# A nanobody against the C2 domain of synaptotagmin-16

The target is a C2 domain of human synaptotagmin-16. Its site combines strand residues, several of them hydrophobic, with neighbouring loops and a helical stretch bearing charged side chains.

Target sequence: KCGDLDVIFEYRAASQKLTVTIVRAQGLPDKDRSGVNSWQVHVVLLPGKKHRGRTNIQRGPNPVFREKVTFAKLEPRDVAACAVRFRLYAARKMTRERMMGEKLFYLSHLHPEGEMKVTL

Starting nanobody: EVQLVESGGGLVQPGGSLTLSCAASGFTIRRVNMAWYRQAPGKKRELVAGITYEGKTKYMDSVKGRFTISRDNAKNSVYLQMNSLRAEDTAVYYCATLISPDGRDSYSGEYVSLWGQGTLVTVSS

In silico complex, binder last:
């Protein structure tokens, strides 16, 4: 595993919106091992891949994103049939970005609001 | 409440037939892949049959030709028709929903989004 991602899920039935806050990543490979010190998180709502978002690129061994990705028009009856896919990418200027880790969080397992850890 | 509820299990003689049903509540199944798994005493849970939201099916080798998985999105239900039952089919059968990270037809247990409670099938003379 390449590290942990701290996130917040918030579903508002009245507005039919799921908001995923990407707070920070921790425990990432250091610069000497990875050759990269720039990171970006991609977020996709599954099934289907039309609903997606990305963070800005952040530097450091423990990048702080504090970014929200909002998925609209998500009816309450469809929430438990969805999952959020997180991918952490290492960004490099001279080469293609490299996926470092991936995790699915199933919304059927969604708990009350709060910061949680997703291990990549 | 979000759940999958299996029914239709029971005691049946070798060579007999059973139809298992799985009713979903609290969500719709129309866009997710569904599967039946089974777990015999002392064994790991294994895939029996899967069906994609488009209707494409997959079966483990030992049940091909004997079992048929189907779905009825209007009734929010999935079924497993089991014919020519054998003693080795004895197990608790579980309904499941699946979501894979890349959209492929993957029935690995790690991609199960929701498990049902199970229904017991006993094949005994």
């Amino acid at each position: 595993k390449c590290g942990d991602l701290d996130v917040i899920f918030e579903y508002r039935a009245a507005s039919q919106k799921l908001t995923v806050t990407i707070v920070r990543a921790q425990g990432l490979p250091d610069k000497d091992r990875s050759g990269v010190n720039s990171w970006q998180v991609h977020v996709v709502l599954l099934p289907g891949k039309k609903h997606r978002g990305r963070t800005n690129i952040q530097r450091g061994p423990n990048p702080v994103f504090r970014e929200k990705v909002t998925f609209a028009k998500l009816e309450p009856r469809d929430v438990a049939a969805c999952a959020v896919r997180f991918r952490l990418y290492a960004a490099r200027k001279m080469t293609r970005e490299r996926m470092m880790g991936e995790k699915l969080f199933y919304l059927s397992h969604l708990h009350p609001e709060g910061e949680m850890k997703v291990t990549l | 409440e979000v759940q999958l509820v299996e029914s239709g299990g029971g005691l049946v003689q070798p060579g007999g037939s059973l139809t298992l049903s799985c009713a979903a509540s609290g969500f719709t199944i129309r866009r997710v892949n569904m599967a039946w798994y089974r777990q015999a005493p002392g064994k790991k849970r294994e895939l029996v049959a899967g069906i994609t939201y488009e209707g494409k099916t997959k079966y483990m080798d030992s049940v091909k030709g004997r079992f048929t998985i189907s779905r009825d999105n209007a009734k929010n239900s999935v079924y497993l028709q089991m014919n020519s039952l054998r003693a080795e089919d004895t197990a608790v059968y579980y309904c499941a929903t699946l979501i894979s990270p890349d959209g492929r037809d993957s029935y690995s247990g790690e991609y199960v989004s929701l498990w049902g409670q199970g229904t017991l099938v006993t094949v005994s003379s």

All structures and changes in binding here come from a computational model that judges predicted interfaces, and none is measured. Residues are numbered sequentially along each chain, not by an antibody scheme. Each trial is made from, and compared with, the best design so far, called the baseline.

## CDR3 and CDR1 at the target surface

Trial 1. Is S113F a gain, a loss or neutral for binding?

Prediction: A large loss. In the baseline, Ser113 of CDR3 rests against target Tyr106, makes backbone hydrogen bonds to target Ser108 and His109, and has a further hydrogen bond to Ser108. With phenylalanine, the nanobody has no reliable pose. The position probably suits a small polar side chain and lacks room for a ring.

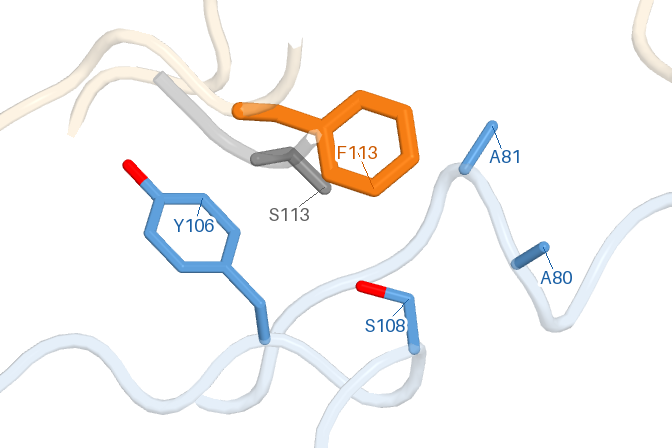
S113F beside target Ala80, Ala81, Tyr106 and Ser108, with the old side chain gray, the new one orange and the target's residues blue. In every panel, a dashed line is a polar contact in that particular model; the text counts only contacts that most of the models share.

Trial 2. Do D102G and E110V undermine what the baseline already does well?

Prediction: Yes, severely. In CDR3, Asp102 makes a backbone hydrogen bond to target Lys49, while Glu110 only grazes target Tyr106. The variant cannot be placed with confidence. Glycine may loosen the loop, and losing two negative charges may also matter, but the trial does not separate the substitutions.

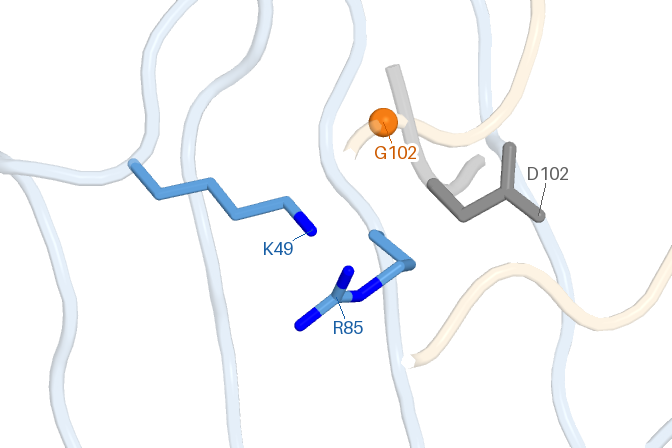
D102G laid onto the earlier design's pose, with target Lys49 and Arg85.

Trial 3. Is the variant with G26A and V32I expected to bind more strongly?

Prediction: No, it appears comparable, and the baseline stays. In CDR1, Gly26 brushes target Pro76 and Arg77, whereas Ala26 has no lasting contact. Binder Ile32 sits against target Ala81 just as valine does, so the extra carbon seems to fit without finding a new partner.

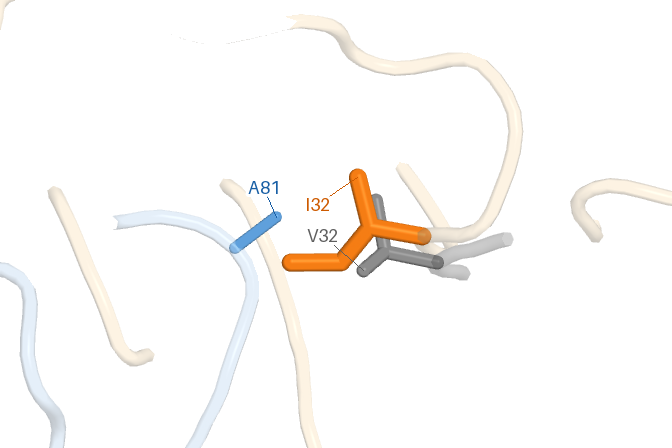
V32I next to target Ala81.

Trial 4. Does the variant with I99M and P101W retain less affinity than the baseline?

Prediction: Yes, far less. Ile99 of CDR3 nestles among target Leu46, Cys82, Ala83 and Tyr106, with a backbone hydrogen bond to the last. Binder Pro101 lies against target Glu102 and Leu104 and makes a backbone hydrogen bond to target Arg85. No dependable pose emerges for the variant. Flexible methionine may fill the hydrophobic patch less neatly, or tryptophan may add bulk while removing proline's restraint on the loop.

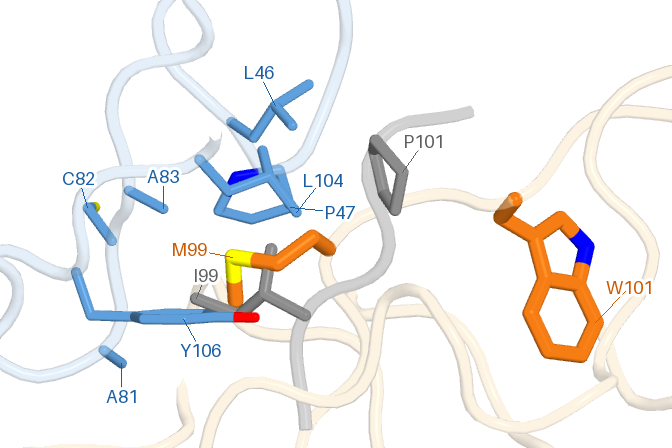
I99M and P101W among target Leu46, Cys82, Ala83, Leu104 and Tyr106.

Trial 5. Should T28P with I99A be labelled a gain, a loss or neutral?

Prediction: A large loss. Thr28 of CDR1 leans on target Arg77, pairs with it backbone to backbone, and hydrogen-bonds to target Asp78. Proline has neither an amide hydrogen nor a hydroxyl, and alanine would leave much of binder Ile99's space empty. Either could explain why the variant finds no convincing position on the target.

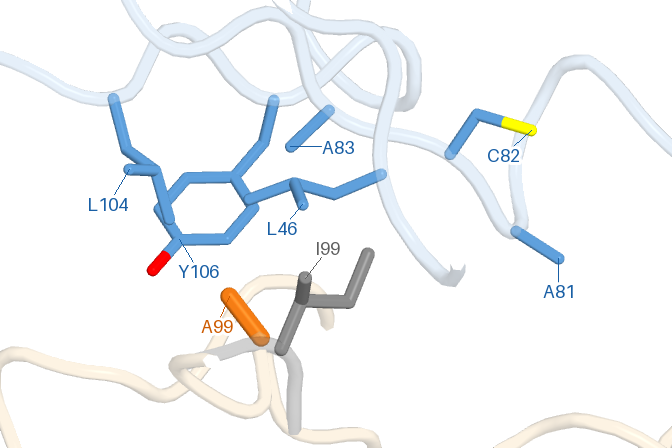
I99A overlaid on the earlier design's pose, near target Leu46, Cys82, Ala83 and Tyr106.

Trial 6. Does E110D undermine the baseline's hold on the target?

Prediction: No, it keeps pace, though it is not carried forward. Glutamate and aspartate at this CDR3 position both just skim target Tyr106. Shortening a peripheral side chain while keeping its charge apparently matters little.

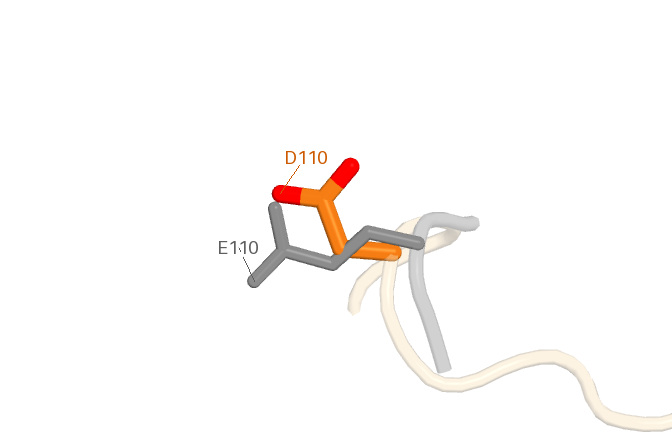
E110D, with no target residue near enough to draw.

Trial 7. Are T28K and I99V together predicted to strengthen binding?

Prediction: No, the variant appears to bind more weakly. Its pose is uncertain, so new contacts cannot be read. Lysine replaces binder Thr28 with a positive charge near target Arg77, and valine offers the hydrophobic patch one carbon fewer than binder Ile99. The loss is milder than in trial 5, perhaps because valine resembles isoleucine, but the residue at position 28 differs too.

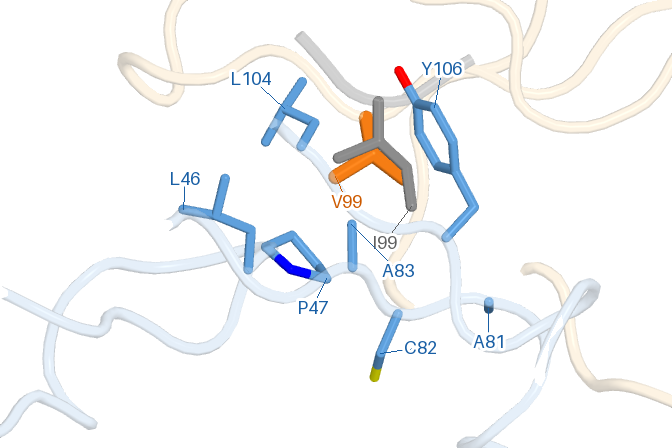
I99V facing target Leu46, Cys82, Ala83, Leu104 and Tyr106.

Trial 8. Do V32I and S100G leave the nanobody with less affinity than the baseline?

Prediction: Yes, it retains much less. Binder Val32 contacts target Ala81, and Ser100 of CDR3 lightly touches target Leu46 and Leu104. The variant has no settled pose. Since V32I is tolerated in trial 3, suspicion falls on glycine, which may make the backbone between binder Ile99 and Pro101 too mobile.

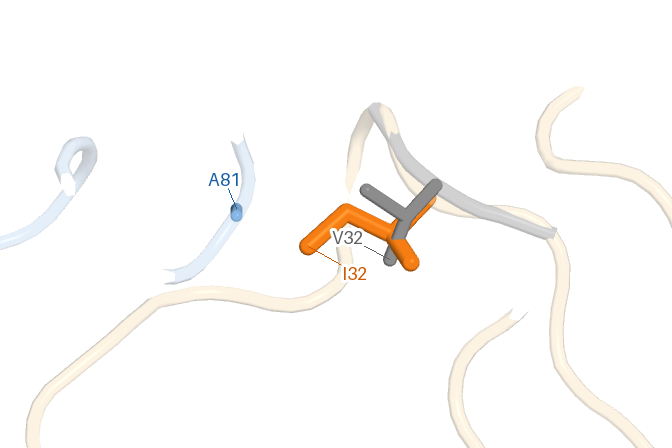
V32I superimposed on the earlier design's pose, beside target Ala81.

Trial 9. Does L114Y count as a gain, a loss or neutral?

Prediction: A loss. Leu114 of CDR3 scarcely reaches target Ser108, and tyrosine does press against it. However, binder Ser113 loses its backbone hydrogen bond to that same serine, and framework Val2 loses contact with target Ala80. The larger ring seems to gain its contact at the expense of more useful ones.

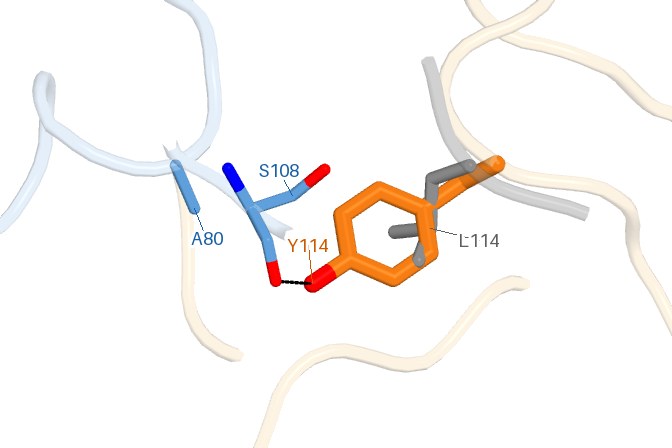
L114Y with target Ala80 and Ser108.

## CDR2 and the contacting loops

Trial 10. Does T52N undermine what the baseline does well against the target?

Prediction: No, it builds on it, and this variant becomes the baseline. Neither threonine nor asparagine at this CDR2 position contacts the target consistently, so the contacts do not explain the gain. An indirect effect on loop shape is possible.

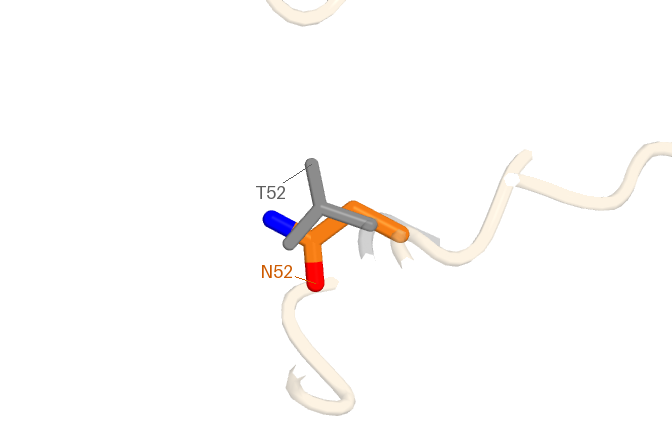
T52N, with no target residue within drawing range.

Trial 11. Is the variant with T28D and S113Y expected to bind more tightly?

Prediction: No, it appears to bind far more weakly, and no trustworthy pose is found. Two hydrogen-bonding binder residues change at once: Thr28 at target Arg77 and Asp78, and Ser113 at target Ser108 and His109. Aspartate may be repelled by Asp78. Tyrosine may crowd the site, as phenylalanine seems to in trial 1, which could be enough by itself.

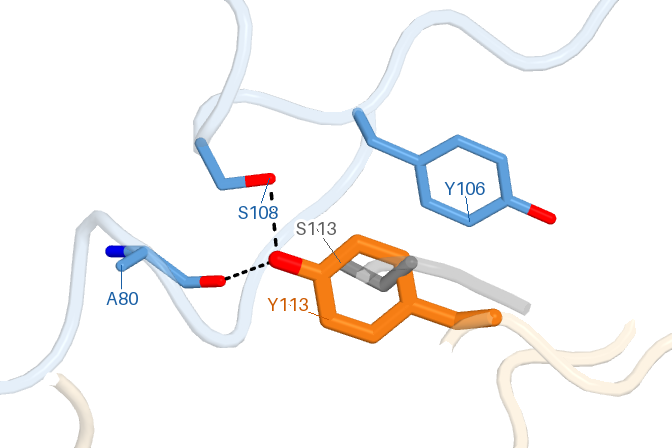
S113Y alongside target Ala80, Tyr106 and Ser108.

Trial 12. Does the D102W variant retain less affinity than the baseline?

Prediction: Yes, far less. In this baseline, binder Asp102 makes only glancing contact with target Lys49, yet tryptophan alone leaves the complex poorly defined. A small acid may suit the lysine's surroundings, or the shape of CDR3, much better than a bulky aromatic group does.

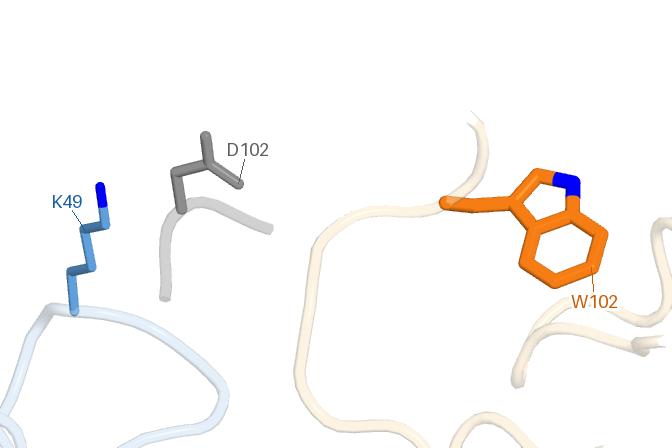
D102W laid onto the earlier design's pose, near target Lys49.

Trial 13. Which label fits I99P with D102E: gain, loss or neutral?

Prediction: Loss, and a large one, with no reliable pose. Proline removes binder Ile99's branched side chain from the hydrophobic patch and may disrupt its backbone hydrogen bond to target Tyr106. Glutamate keeps binder Asp102's charge near target Lys49 and looks the gentler substitution, but it is not tested alone.

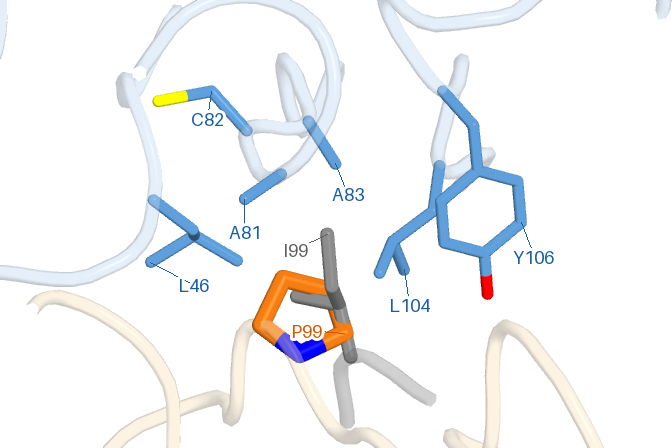
I99P amid target Leu46, Cys82, Ala83, Leu104 and Tyr106.

Trial 14. Does D102S undermine the baseline's fit to the target?

Prediction: Yes, it does, though less than D102W. Binder Ser102 grazes target Lys49 much as aspartate does, so the contacts show no clear cause. Serine is small and polar but uncharged, which suggests that aspartate's charge contributes, either through longer-range attraction or by supporting the loop.

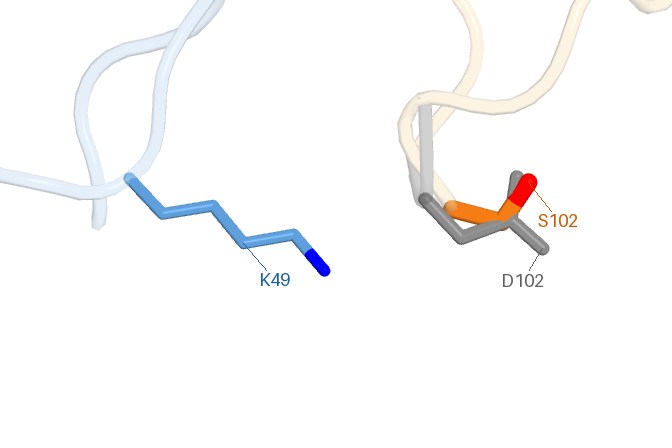
D102S beside target Lys49.

Trial 15. Are Y53D and R104S together predicted to make binding stronger?

Prediction: Yes, the variant appears to bind more strongly, and both substitutions join the baseline. Binder positions 53 in CDR2 and 104 in CDR3 have no persistent target contact before or after. Both changes make the nanobody more negative, which might suit a site bearing Lys49, Arg77 and Arg85. No contact confirms this, and neither substitution can be credited alone.

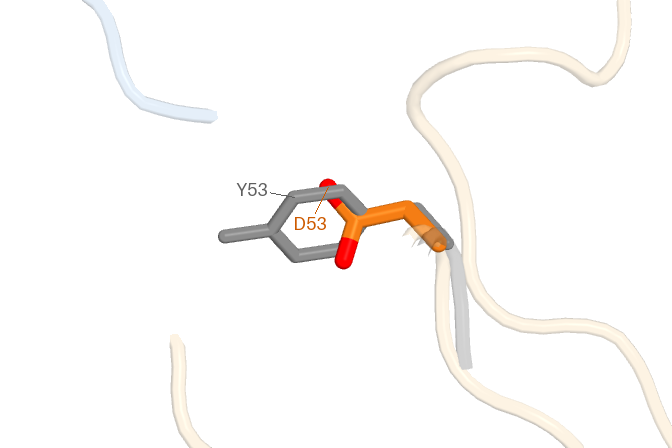
Y53D, with no target residue close enough to show.

## The Tyr106 face and the rim of the interface

Trial 16. Does the variant with Y111L and V112K hold less affinity than the baseline?

Prediction: Yes, much less. In CDR3, Tyr111 makes a backbone hydrogen bond to target Tyr106, which binder Val112 touches only lightly. The variant cannot be positioned reliably. Leucine could in principle make the same backbone bond, so the old side chains may serve to hold this segment in shape. The added positive charge may also be unwelcome.

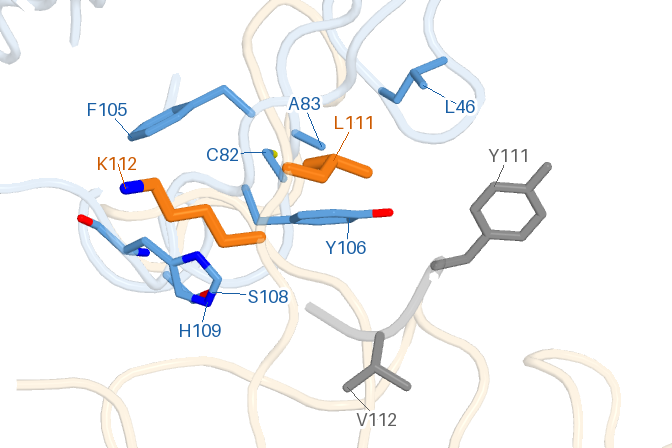
Y111L and V112K overlaid on the earlier design's pose, with target Leu46, Phe105, Tyr106, Ser108 and His109.

Trial 17. Is G26R with S106D a gain, a loss or neutral for binding?

Prediction: A gain, and both substitutions are kept. Arg26 of CDR1 merely brushes target Arg77, as glycine does, and binder position 106 in CDR3 has no steady contact as serine or aspartate. Binder Thr28 even stops packing against Arg77, so the contacts do not account for the result. The new acid echoes trial 15, but the arginine cancels it in net charge.

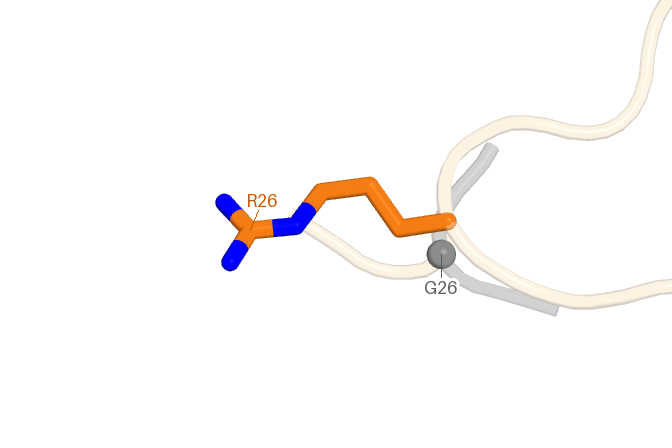
G26R, with no target residue near enough to be drawn.

## The whole interface

The highest-ranked design carries G26R, T52N, Y53D, R104S and S106D, and is predicted to bind far better than the start.

Its sequence: EVQLVESGGGLVQPGGSLTLSCAASRFTIRRVNMAWYRQAPGKKRELVAGINDEGKTKYMDSVKGRFTISRDNAKNSVYLQMNSLRAEDTAVYYCATLISPDGSDDYSGEYVSLWGQGTLVTVSS

Its modelled interface is confident and keeps most of the starting contacts. In addition, binder Arg31 lies against target Pro47 and hydrogen-bonds to its backbone, and binder Leu114 now rests on target Ser108. Binder Thr28 keeps only its backbone bond to target Arg77. Binder Asp102 no longer hydrogen-bonds to target Lys49, and binder Pro101 no longer packs against target Glu102.

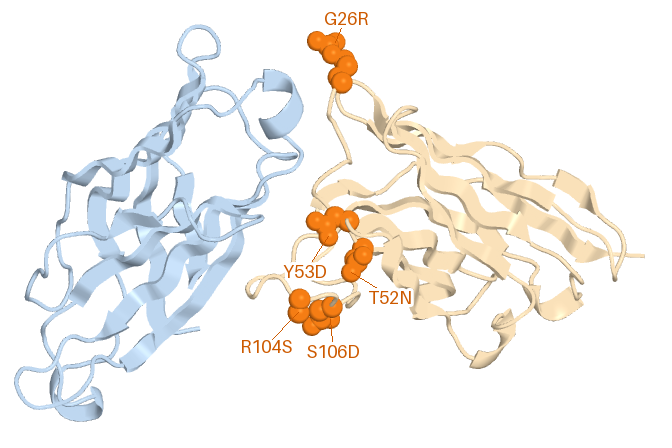
The final complex, with the target pale blue, the nanobody pale orange and the side chains that differ from the start as orange spheres.

The predictions favor a binder whose CDR3 sets a branched hydrophobic side chain, Ile99, among target Leu46, Cys82, Ala83 and Tyr106, with a rigid Pro101 against target Leu104. They favor backbone hydrogen bonds from binder Tyr111 and a small, polar Ser113 to the target's Tyr106 to His109 stretch, along with aspartate at binder position 102 and leucine over tyrosine at 114. Binder Val2, Phe27 and Val32 cover target Ala80 and Ala81 with nonpolar side chains, while Thr28 meets the helix. The evidence is most direct at binder positions 102, 113 and 114, which are each changed alone.

The predictions disfavor aromatic bulk at those three positions, and variants that replace Ile99 or put glycine at binder position 100 or 102. They favor leaving this core intact and placing polar or charged side chains at positions with little or no direct contact, where all the predicted gains arise.